Researcher: The surface this nanobody covers is a stretch of strand with neighbouring helices and loops, on an archaeal UspA domain-containing protein.

Target: MQTFVLATNSETVSQTLCSYLEGVLDPEDSVYAVNSQPGGDRTPPDAVADGKAALEVVSDRLGDQVSVETYQIIRGNSPAEDIFDIAEEVDADELVIGVRKRSQTDRLIFGSVAQDIMRQSDYPMRVVPRD

Starting nanobody: QVQLVESGGGLVQAGGSLRLSCAASESTFSIYEMGWFRQAPGPEREFVATISLRLRFTYYRNSVKGRFTISRDNAKNTVYLQMNNMKPEDTAVYYCAATEFLSTGDLQYYPYWGQGTQVTVSS

Structure prediction before any mutation:
């Protein structure tokens, strides 16, 4: 039994993470999908709706296979802080994040959120590349 | 569709205690966090305490930490606020609120509200 915490902010990231996880999850595993928003006036108008759609992809694709819970967090914390808070609360075994792949060079592109999570994590991580 | 009903308000002397209850309708399966806000005479409701319904997160306004305790009974769809060592500054209408997000008392992300219960602390 393994517990995974996923970070996602888009349907595209969610689809990529789910395509990977479908092949590695056992029925007894648990998935916690997290969408973190800054809150207040700094949250873009579409970001809450986009995050909700991203979380629904995870529920729709993995929910018949394993236990899936989704959390949209709007507290003014960084995405890394929100991910780590959920990971601690659910006793996560691993974190799962998506990163972009540069098509011309196959190099991975790590945004500031991914870098913060990787720099600060005490958890093993799965880093899933996407186009 | 979510309905919230507060109870337990009233008059208490400074230093006393009250316990507020908020019962939620049976259609709360989409609700992830509940909390208490209060409004004194004046324009703004202020955050008091929140609790997640599926995790163990609680948050408190700094001025109530150590005096107020939020708790839940998921079998009854009810959230409680135990208010101890009350002060005249705690006098307000107390509102129960609910949301589908995990938030720390940001009013704009709470779409569901009760009608409020008056709490008066006499000095």
């Amino acid at each position: 039994m393994q517990t995974f915490v996923l970070a996602t902010n888009s349907e595209t990231v969610s689809q990529t993470l789910c395509s990977y996880l479908e092949g590695v999850l056992d029925p007894e595993d648990s998935v916690y999908a997290v969408n973190s928003q800054p809150g207040g006036d700094r949250t873009p108008p579409d970001a809450v709706a986009d995050g909700k759609a991203a979380l629904e992809v995870v529920s729709d694709r993995l929910g018949d296979q394993v236990s899936v819970e989704t959390y949209q967090i709007i507290r003014g914390n960084s995405p890394a802080e929100d991910i780590f808070d959920i990971a601690e609360e659910v006793d996560a075994d691993e974190l799962v994040i998506g990163v972009r792949k540069r098509s011309q060079t196959d190099r991975l592109i790590f945004g500031s959120v991914a870098q913060d999570i990787m720099r600060q994590s005490d958890y093993p991580m799965r880093v899933v590349p996407r186009d | 569709q979510v309905q919230l009903v507060e109870s337990g308000g009233g008059l208490v002397q400074a230093g006393g205690s009250l316990r507020l209850s908020c019962a939620a309708s049976e259609s709360t399966f989409s609700i992830y966090e509940m909390g208490w806000f209060r409004q004194a005479p004046g324009p703004e409701r202020e955050f008091v305490a929140t609790i997640s319904l599926r995790l163990r997160f609680t948050y408190y306004r700094n001025s109530v930490k150590g005096r107020f305790t939020i708790s839940r009974d998921n079998a009854k769809n009810t959230v409680y606020l135990q208010m101890n060592n009350m002060k005249p500054e705690d006098t307000a209408v107390y509102y129960c609120a609910a949301t589908e997000f995990l938030s720390t008392g940001d009013l704009q992300y709470y779409p569901y509200w009760g009608q409020g219960t008056q709490v008066t602390v006499s000095s």

Modeller: All structures and binding outcomes here are predicted, not measured. Numbering is sequential along each chain, not an antibody scheme. Replaced residues are the binder's, and the partners they touch are the target's.

Researcher: Round one is Phe57Gln+Phe101Tyr+Ser103Asn+Thr104Glu. In CDR2, Phe57 rests on helix residues Asp85, Ile86 and Glu89. In CDR3, Phe101 covers Val48, Gln72 and Ile74, Ser103 grazes Ile74 and Arg75, and Thr104 meets Arg75. Does the variant lose predicted affinity?

Modeller: Yes, a great deal. No reliable pose emerges. Making both phenylalanine sites more polar may weaken hydrophobic packing.

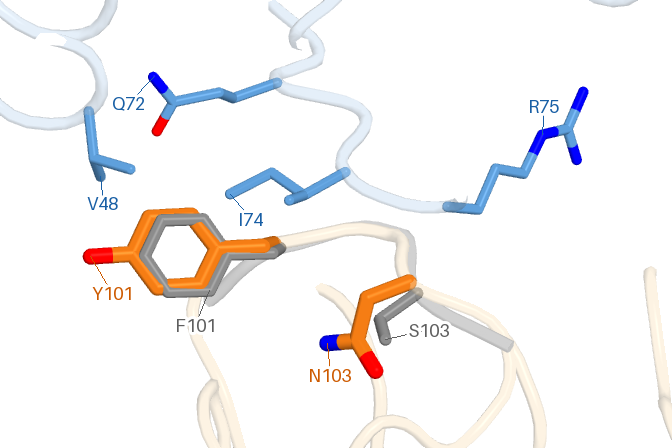
Phe101Tyr and Ser103Asn near Val48, Gln72, Ile74 and Arg75, with old side chains gray, new ones orange and target residues blue. Here and below, any dashes link polar atoms that lie close in one sampled model; the text goes by what most predictions agree on, which may be fewer bonds.

Researcher: Assume Leu55Lys+Phe57Leu+Tyr59Arg+Tyr109Ser, again changing Phe57. Leu55 lies against Tyr71 and Glu89, Tyr59 hydrogen-bonds to Arg75, and Tyr109 touches Gly39 and Ile74 and bonds to Gly40's backbone. Is binding predicted to drop?

Modeller: Yes, steeply, with no dependable placement. Three rings disappear, and Arg59 might repel Arg75.

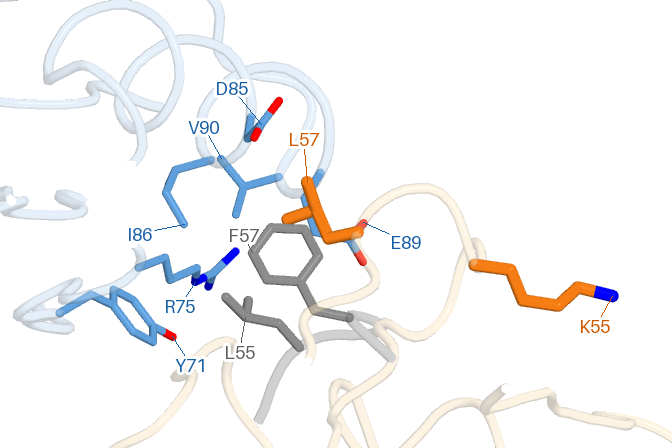
Phe57Leu and Leu55Lys near Tyr71, Ile86 and Glu89.

Researcher: Might Phe57Tyr+Tyr109Asp, at the helix and glycine-loop contacts, be expected to bind more poorly?

Modeller: Yes, much more poorly, and the pose is uncertain. Aspartate probably cannot replace a ring against Ile74, though the added hydroxyl at 57 could also matter.

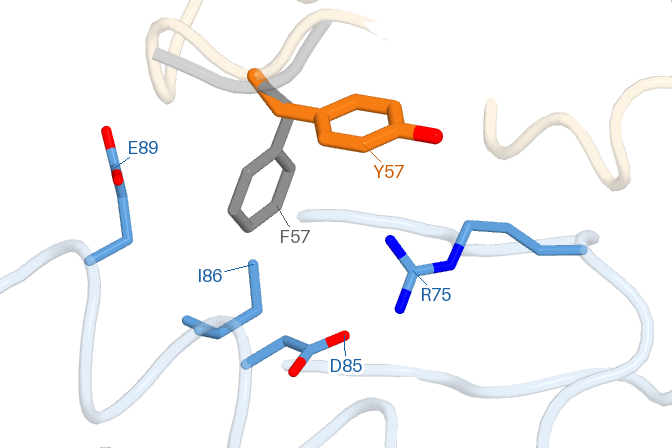
Phe57Tyr laid onto the parent's pose, near Asp85, Ile86 and Glu89.

Researcher: In CDR1, Tyr32 leans on Tyr71, like Leu55. Arg56 holds Glu89 by a salt bridge and hydrogen bonds, and Tyr109 reaches Gly40. Is predicted binding enhanced by Tyr32His+Leu55Ile+Arg56Ser+Tyr109Asn?

Modeller: No, diminished. There is no trustworthy pose to explain it, but serine cannot form that salt bridge.

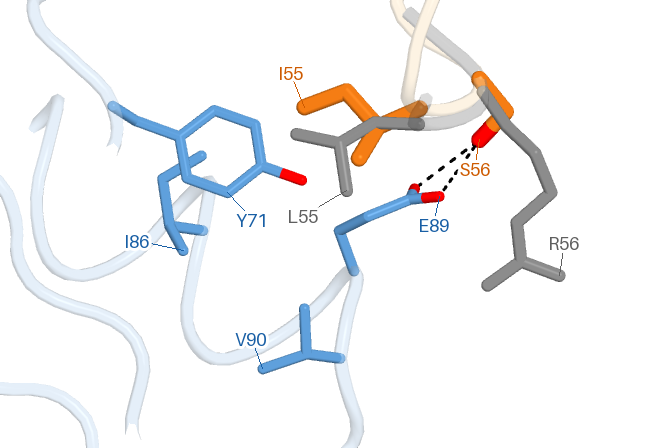
Leu55Ile and Arg56Ser near Tyr71, Ile86 and Glu89.

Researcher: Does Tyr32Phe+Arg56Tyr, at those same Tyr71 and Glu89 contacts, lose modelled affinity?

Modeller: Yes, heavily, and docking is unresolved. Losing the positive charge beside Glu89 seems likelier to matter than losing Tyr32's hydroxyl.

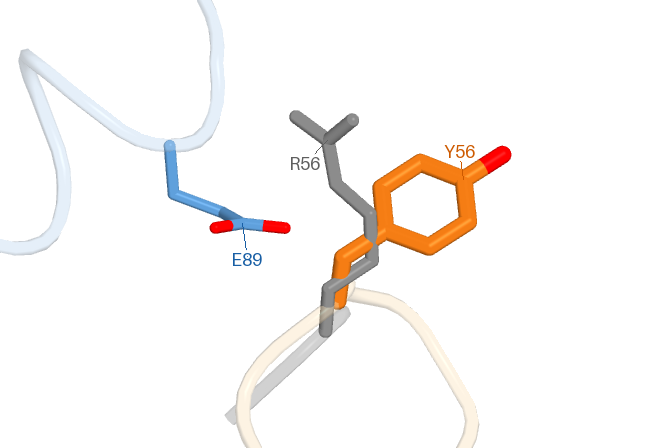
Arg56Tyr beside Glu89.

Researcher: Assume Leu55Ser+Arg56Lys+Phe57Ser+Asp106Asn. The first three surround Glu89, while Asp106 skims Gly40. Is binding predicted to fall?

Modeller: Yes, sharply, without a convincing pose. Lysine keeps the charge, but the serines presumably strip away too much nonpolar surface.

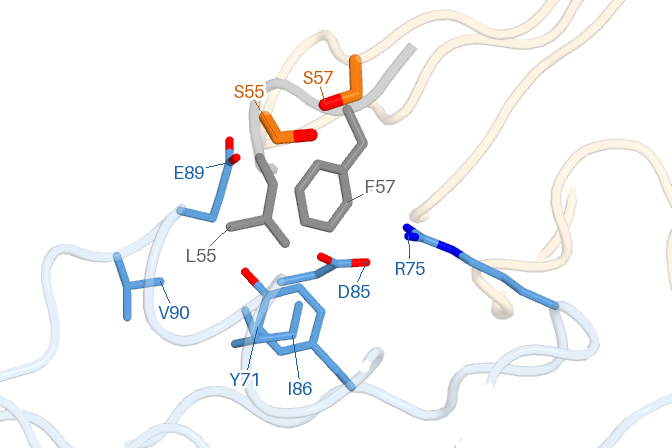
Leu55Ser and Phe57Ser near Tyr71, Ile86 and Glu89.

Researcher: Tyr32 and Arg54 both touch Tyr71, Gly105 has no lasting partner, and Asp106 skims Gly40. Might Tyr32Lys+Arg54Lys+Gly105Arg+Asp106Glu be expected to bind more poorly?

Modeller: No, it should bind far better, and becomes the parent sequence. Lys32 still lies on Tyr71 and adds a hydrogen bond to Thr70's backbone. Lys54 brushes Glu69 and Tyr71, Arg105 finds no steady partner, and Glu106 skims Gly40. The new bond and extra positive charge may suit this acidic target, but no replacement is isolated.

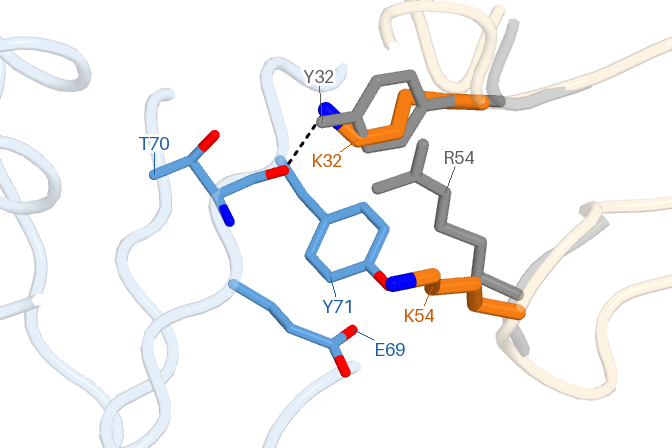
Tyr32Lys and Arg54Lys near Glu69, Thr70 and Tyr71.

Researcher: Next is Leu55Met+Tyr59Phe+Ser103Phe+Thr104Tyr. Leu55 meets Tyr71 and Glu89, Tyr59 bonds to Arg75, Ser103 makes only light contact, and Thr104 now pairs with Ile74's backbone. Is predicted binding enhanced?

Modeller: No, greatly diminished. Met55 additionally reaches Ile86 and the target's Tyr32, but hydrogen bonds from binder positions 32, 59 and 104 vanish, probably outweighing that.

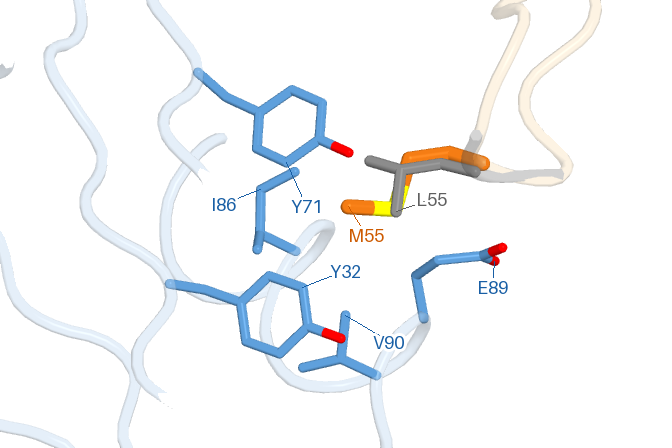
Leu55Met near the target's Tyr32, Tyr71, Ile86 and Glu89.

Researcher: Leu102 sits on Tyr71 and Ile73 and pairs backbones with Gln72 and Ile74, which Ser103 grazes. Does Leu102His+Ser103Gly lose predicted affinity?

Modeller: Yes, it does. His102 keeps those contacts, but Lys32 leaves Tyr71, Thr104 leaves Arg75, and Tyr109 loses its Gly40 bond. A more polar, flexible loop may sit less snugly.

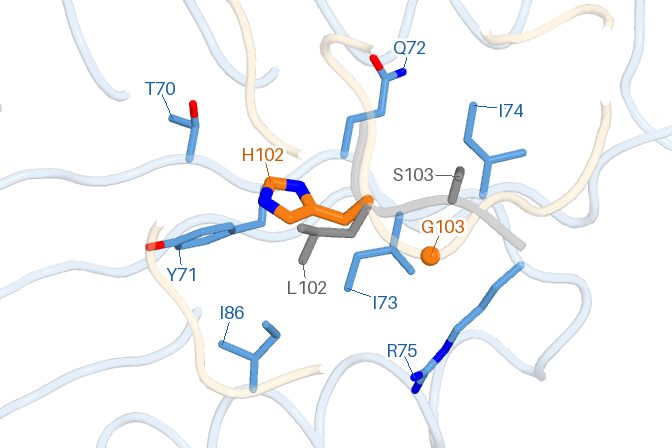
Leu102His and Ser103Gly along Thr70 to Arg75.

Researcher: Assume Leu55Asp+Phe57Trp+Tyr59Arg+Ser103Ala, where the first two touch Glu89 and the others meet Arg75. Is binding predicted to drop?

Modeller: Yes, severely, leaving no credible pose. Like charges may repel twice: Asp55 with Glu89, and Arg59 with Arg75.

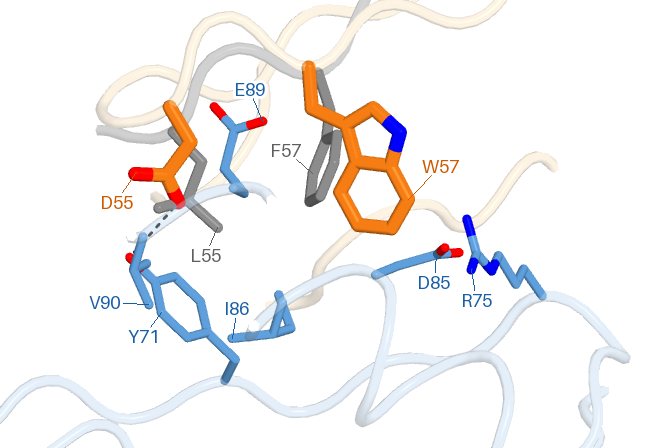
Phe57Trp and Leu55Asp near Tyr71, Ile86 and Glu89.

Researcher: Leu53 in CDR2 has no regular partner, and Ser103 still grazes Ile74 and Arg75. Might Leu53Thr+Ser103Leu be expected to bind more poorly?

Modeller: No, it should bind better, and becomes the parent sequence. Leu103 settles against Ile73 and Arg75, while Thr104 leaves Arg75 and hydrogen-bonds to Ile74's backbone. Leucine's nonpolar packing is a plausible cause, although Thr53 could contribute without touching the target.

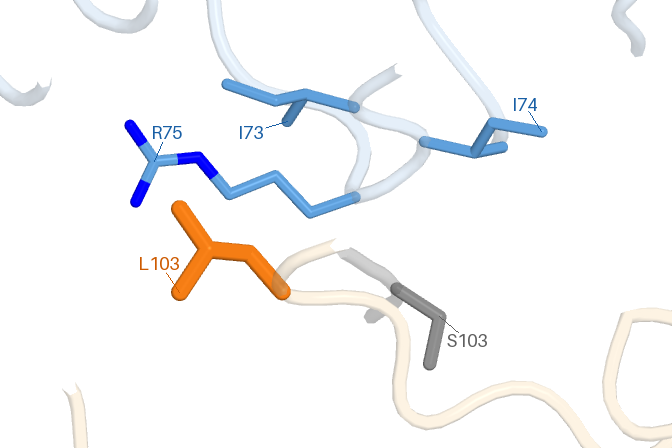
Ser103Leu beside Ile73, Ile74 and Arg75.

Researcher: Phe57 rests on the helix, Thr104 and Tyr109 touch Ile74, and Gln108 is free. Is predicted binding enhanced by Phe57Tyr+Thr104Val+Gln108Trp+Tyr109Thr?

Modeller: No, reduced. Tyr57 bonds to Asp85's backbone and Trp108 reaches Gly40, Thr43 and Ile74. However, Thr109 loses contact, and positions 102 and 104 both lose hydrogen bonds to Ile74, which apparently matters more.

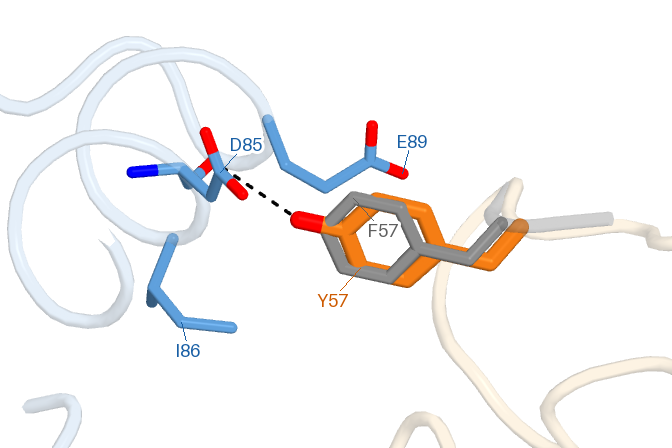
Phe57Tyr beside Asp85, Ile86 and Glu89.

Researcher: Phe101, Leu102, Thr104 and Tyr109 all contact Ile74. Does Phe101Ala+Leu102Met+Thr104His+Tyr109His lose modelled affinity?

Modeller: Yes, a lot. Met102 preserves leucine's contacts, but Ala101 keeps only Gln72, His104 shifts to Arg75, and His109 disengages. Uncovering Val48 and Ile74 is probably costly, and Lys32 also loses its Thr70 bond.

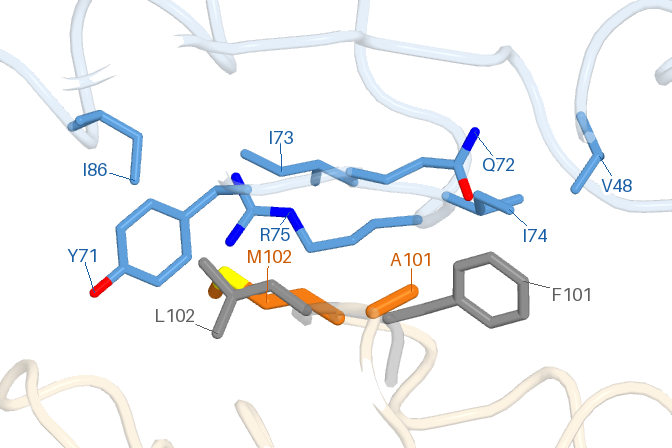
Leu102Met and Phe101Ala near Val48 and Tyr71 to Ile74.

Researcher: Assume Leu55Phe+Leu103Ile. Leu55 touches Tyr71 and Glu89, and Leu103 touches Ile73 and Arg75. Is binding predicted to decline?

Modeller: Yes, greatly. Phe55 adds Ile86 and Val90, and Ile103 pairs backbones with Gln72 and Ile74, suggesting the loop slips along the strand. Phe101 loses Val48 and Ile74, and Lys32 loses Thr70. Either replacement could be responsible.

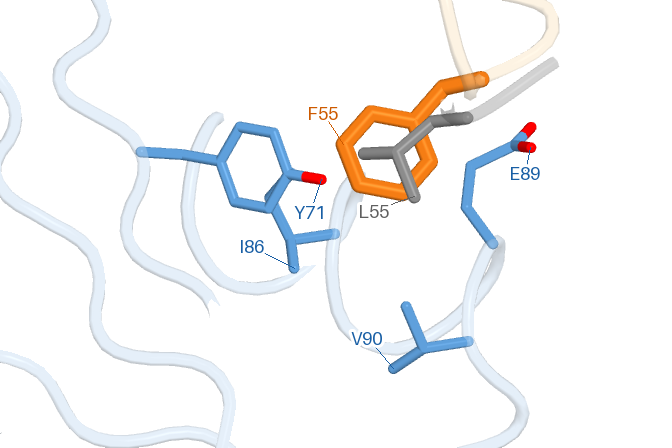
Leu55Phe near Tyr71, Ile86, Glu89 and Val90.

Researcher: Leu55 and Phe57 flank Glu89, Phe101 covers Val48 and Ile74, and Gln108 is free. Might Leu55Tyr+Phe57Trp+Phe101Leu+Gln108Ile be expected to bind more poorly?

Modeller: Yes, far more poorly, with no settled pose. Two larger side chains may crowd the helix while Leu101 covers less.

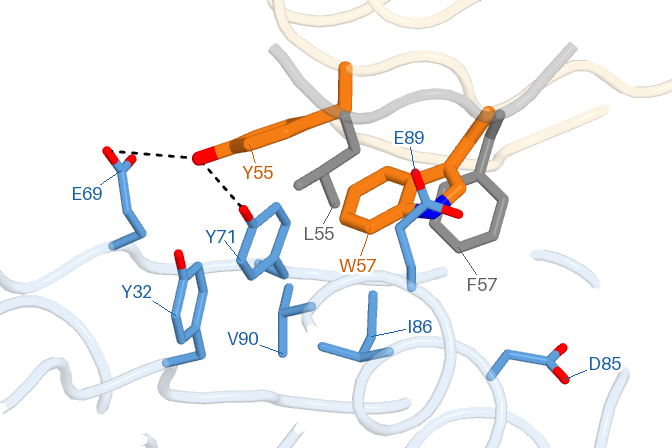
Phe57Trp and Leu55Tyr near Tyr71, Asp85, Ile86 and Glu89.

Researcher: Leu55, Arg56 and Phe57 surround Glu89, and Thr104 bonds to Ile74. Is predicted binding enhanced by Leu55Phe+Arg56Lys+Phe57Ile+Thr104Arg?

Modeller: No, much diminished. Phe55 again adds contacts, but Lys56 lets go of Glu89, Ile57 loses Asp85 and Ile86, and Arg104 only brushes the target. Charge alone seems insufficient at 56.

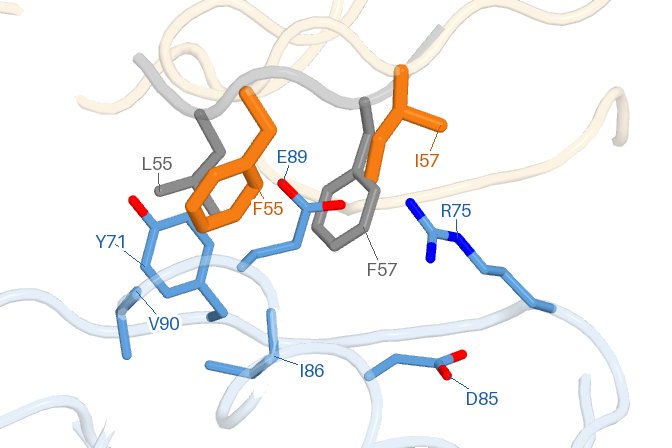
Leu55Phe and Phe57Ile near Tyr71, Ile86, Glu89 and Val90.

Researcher: Phe101 covers Val48 and Ile74, Leu102 pairs with the strand, Arg105 now grazes Arg75, and Glu106 skims Gly39 and Gly40. Does Phe101Leu+Leu102Tyr+Arg105Thr+Glu106Gln lose predicted affinity?

Modeller: Yes, by a wide margin. Tyr102 takes over Phe101's site and loses its backbone pairing, while Leu101 hardly touches the target. Gln106 packs against Gly40 and Asp41, but the loop appears out of register.

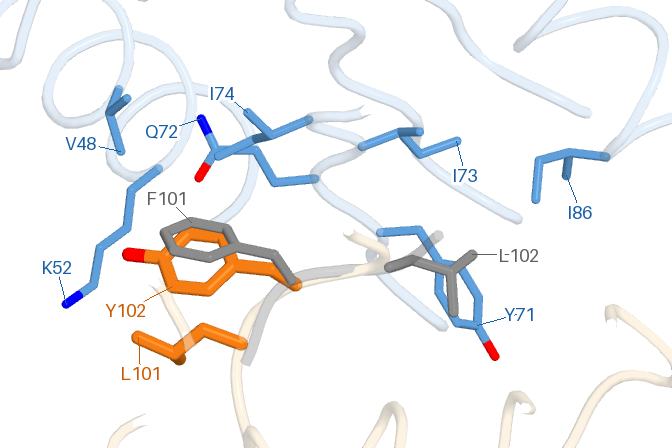
Leu102Tyr and Phe101Leu near Val48, Lys52, Gln72 and Ile74.

Researcher: Which design comes out best?

Modeller: The round eleven design, Tyr32Lys+Leu53Thr+Arg54Lys+Ser103Leu+Gly105Arg+Asp106Glu, is predicted to bind far better than the start. Its confidently modelled interface includes a salt bridge from Lys54 to Glu69.

Final nanobody: QVQLVESGGGLVQAGGSLRLSCAASESTFSIKEMGWFRQAPGPEREFVATISTKLRFTYYRNSVKGRFTISRDNAKNTVYLQMNNMKPEDTAVYYCAATEFLLTRELQYYPYWGQGTQVTVSS

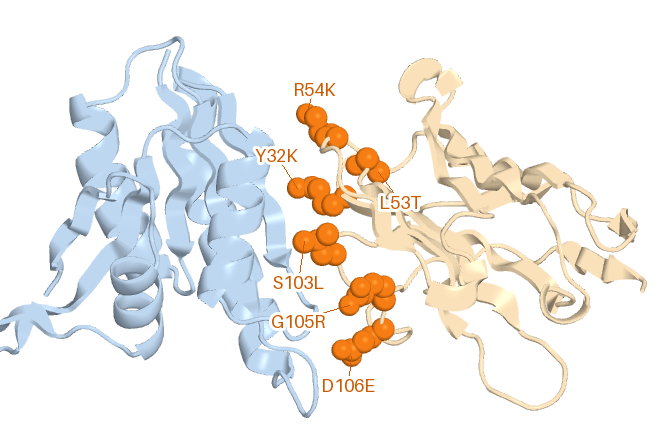
The final complex, target pale blue and binder pale orange, with side chains that differ from the start as orange spheres.

Researcher: What does this target want from a binder?

Modeller: The predictions favor a CDR3 paired with the target's strand: Phe101 over Val48 and Ile74, Leu102 bonded to the backbone, Leu103 against Ile73 and Arg75, and Thr104 and Tyr109 on Ile74. At the helix they favor medium-sized, nonpolar Leu55, aromatic Phe57, and Arg56 bridging to Glu89. Lysines at 32 and 54 suit Thr70's backbone and Glu69.

They disfavor sets of replacements that enlarge or polarize 55, remove the rings at 57, 101 or 109, put like charges together, or shift the strand pairing, even when contacts appear elsewhere. Since replacements always come in groups, each individual preference remains an inference.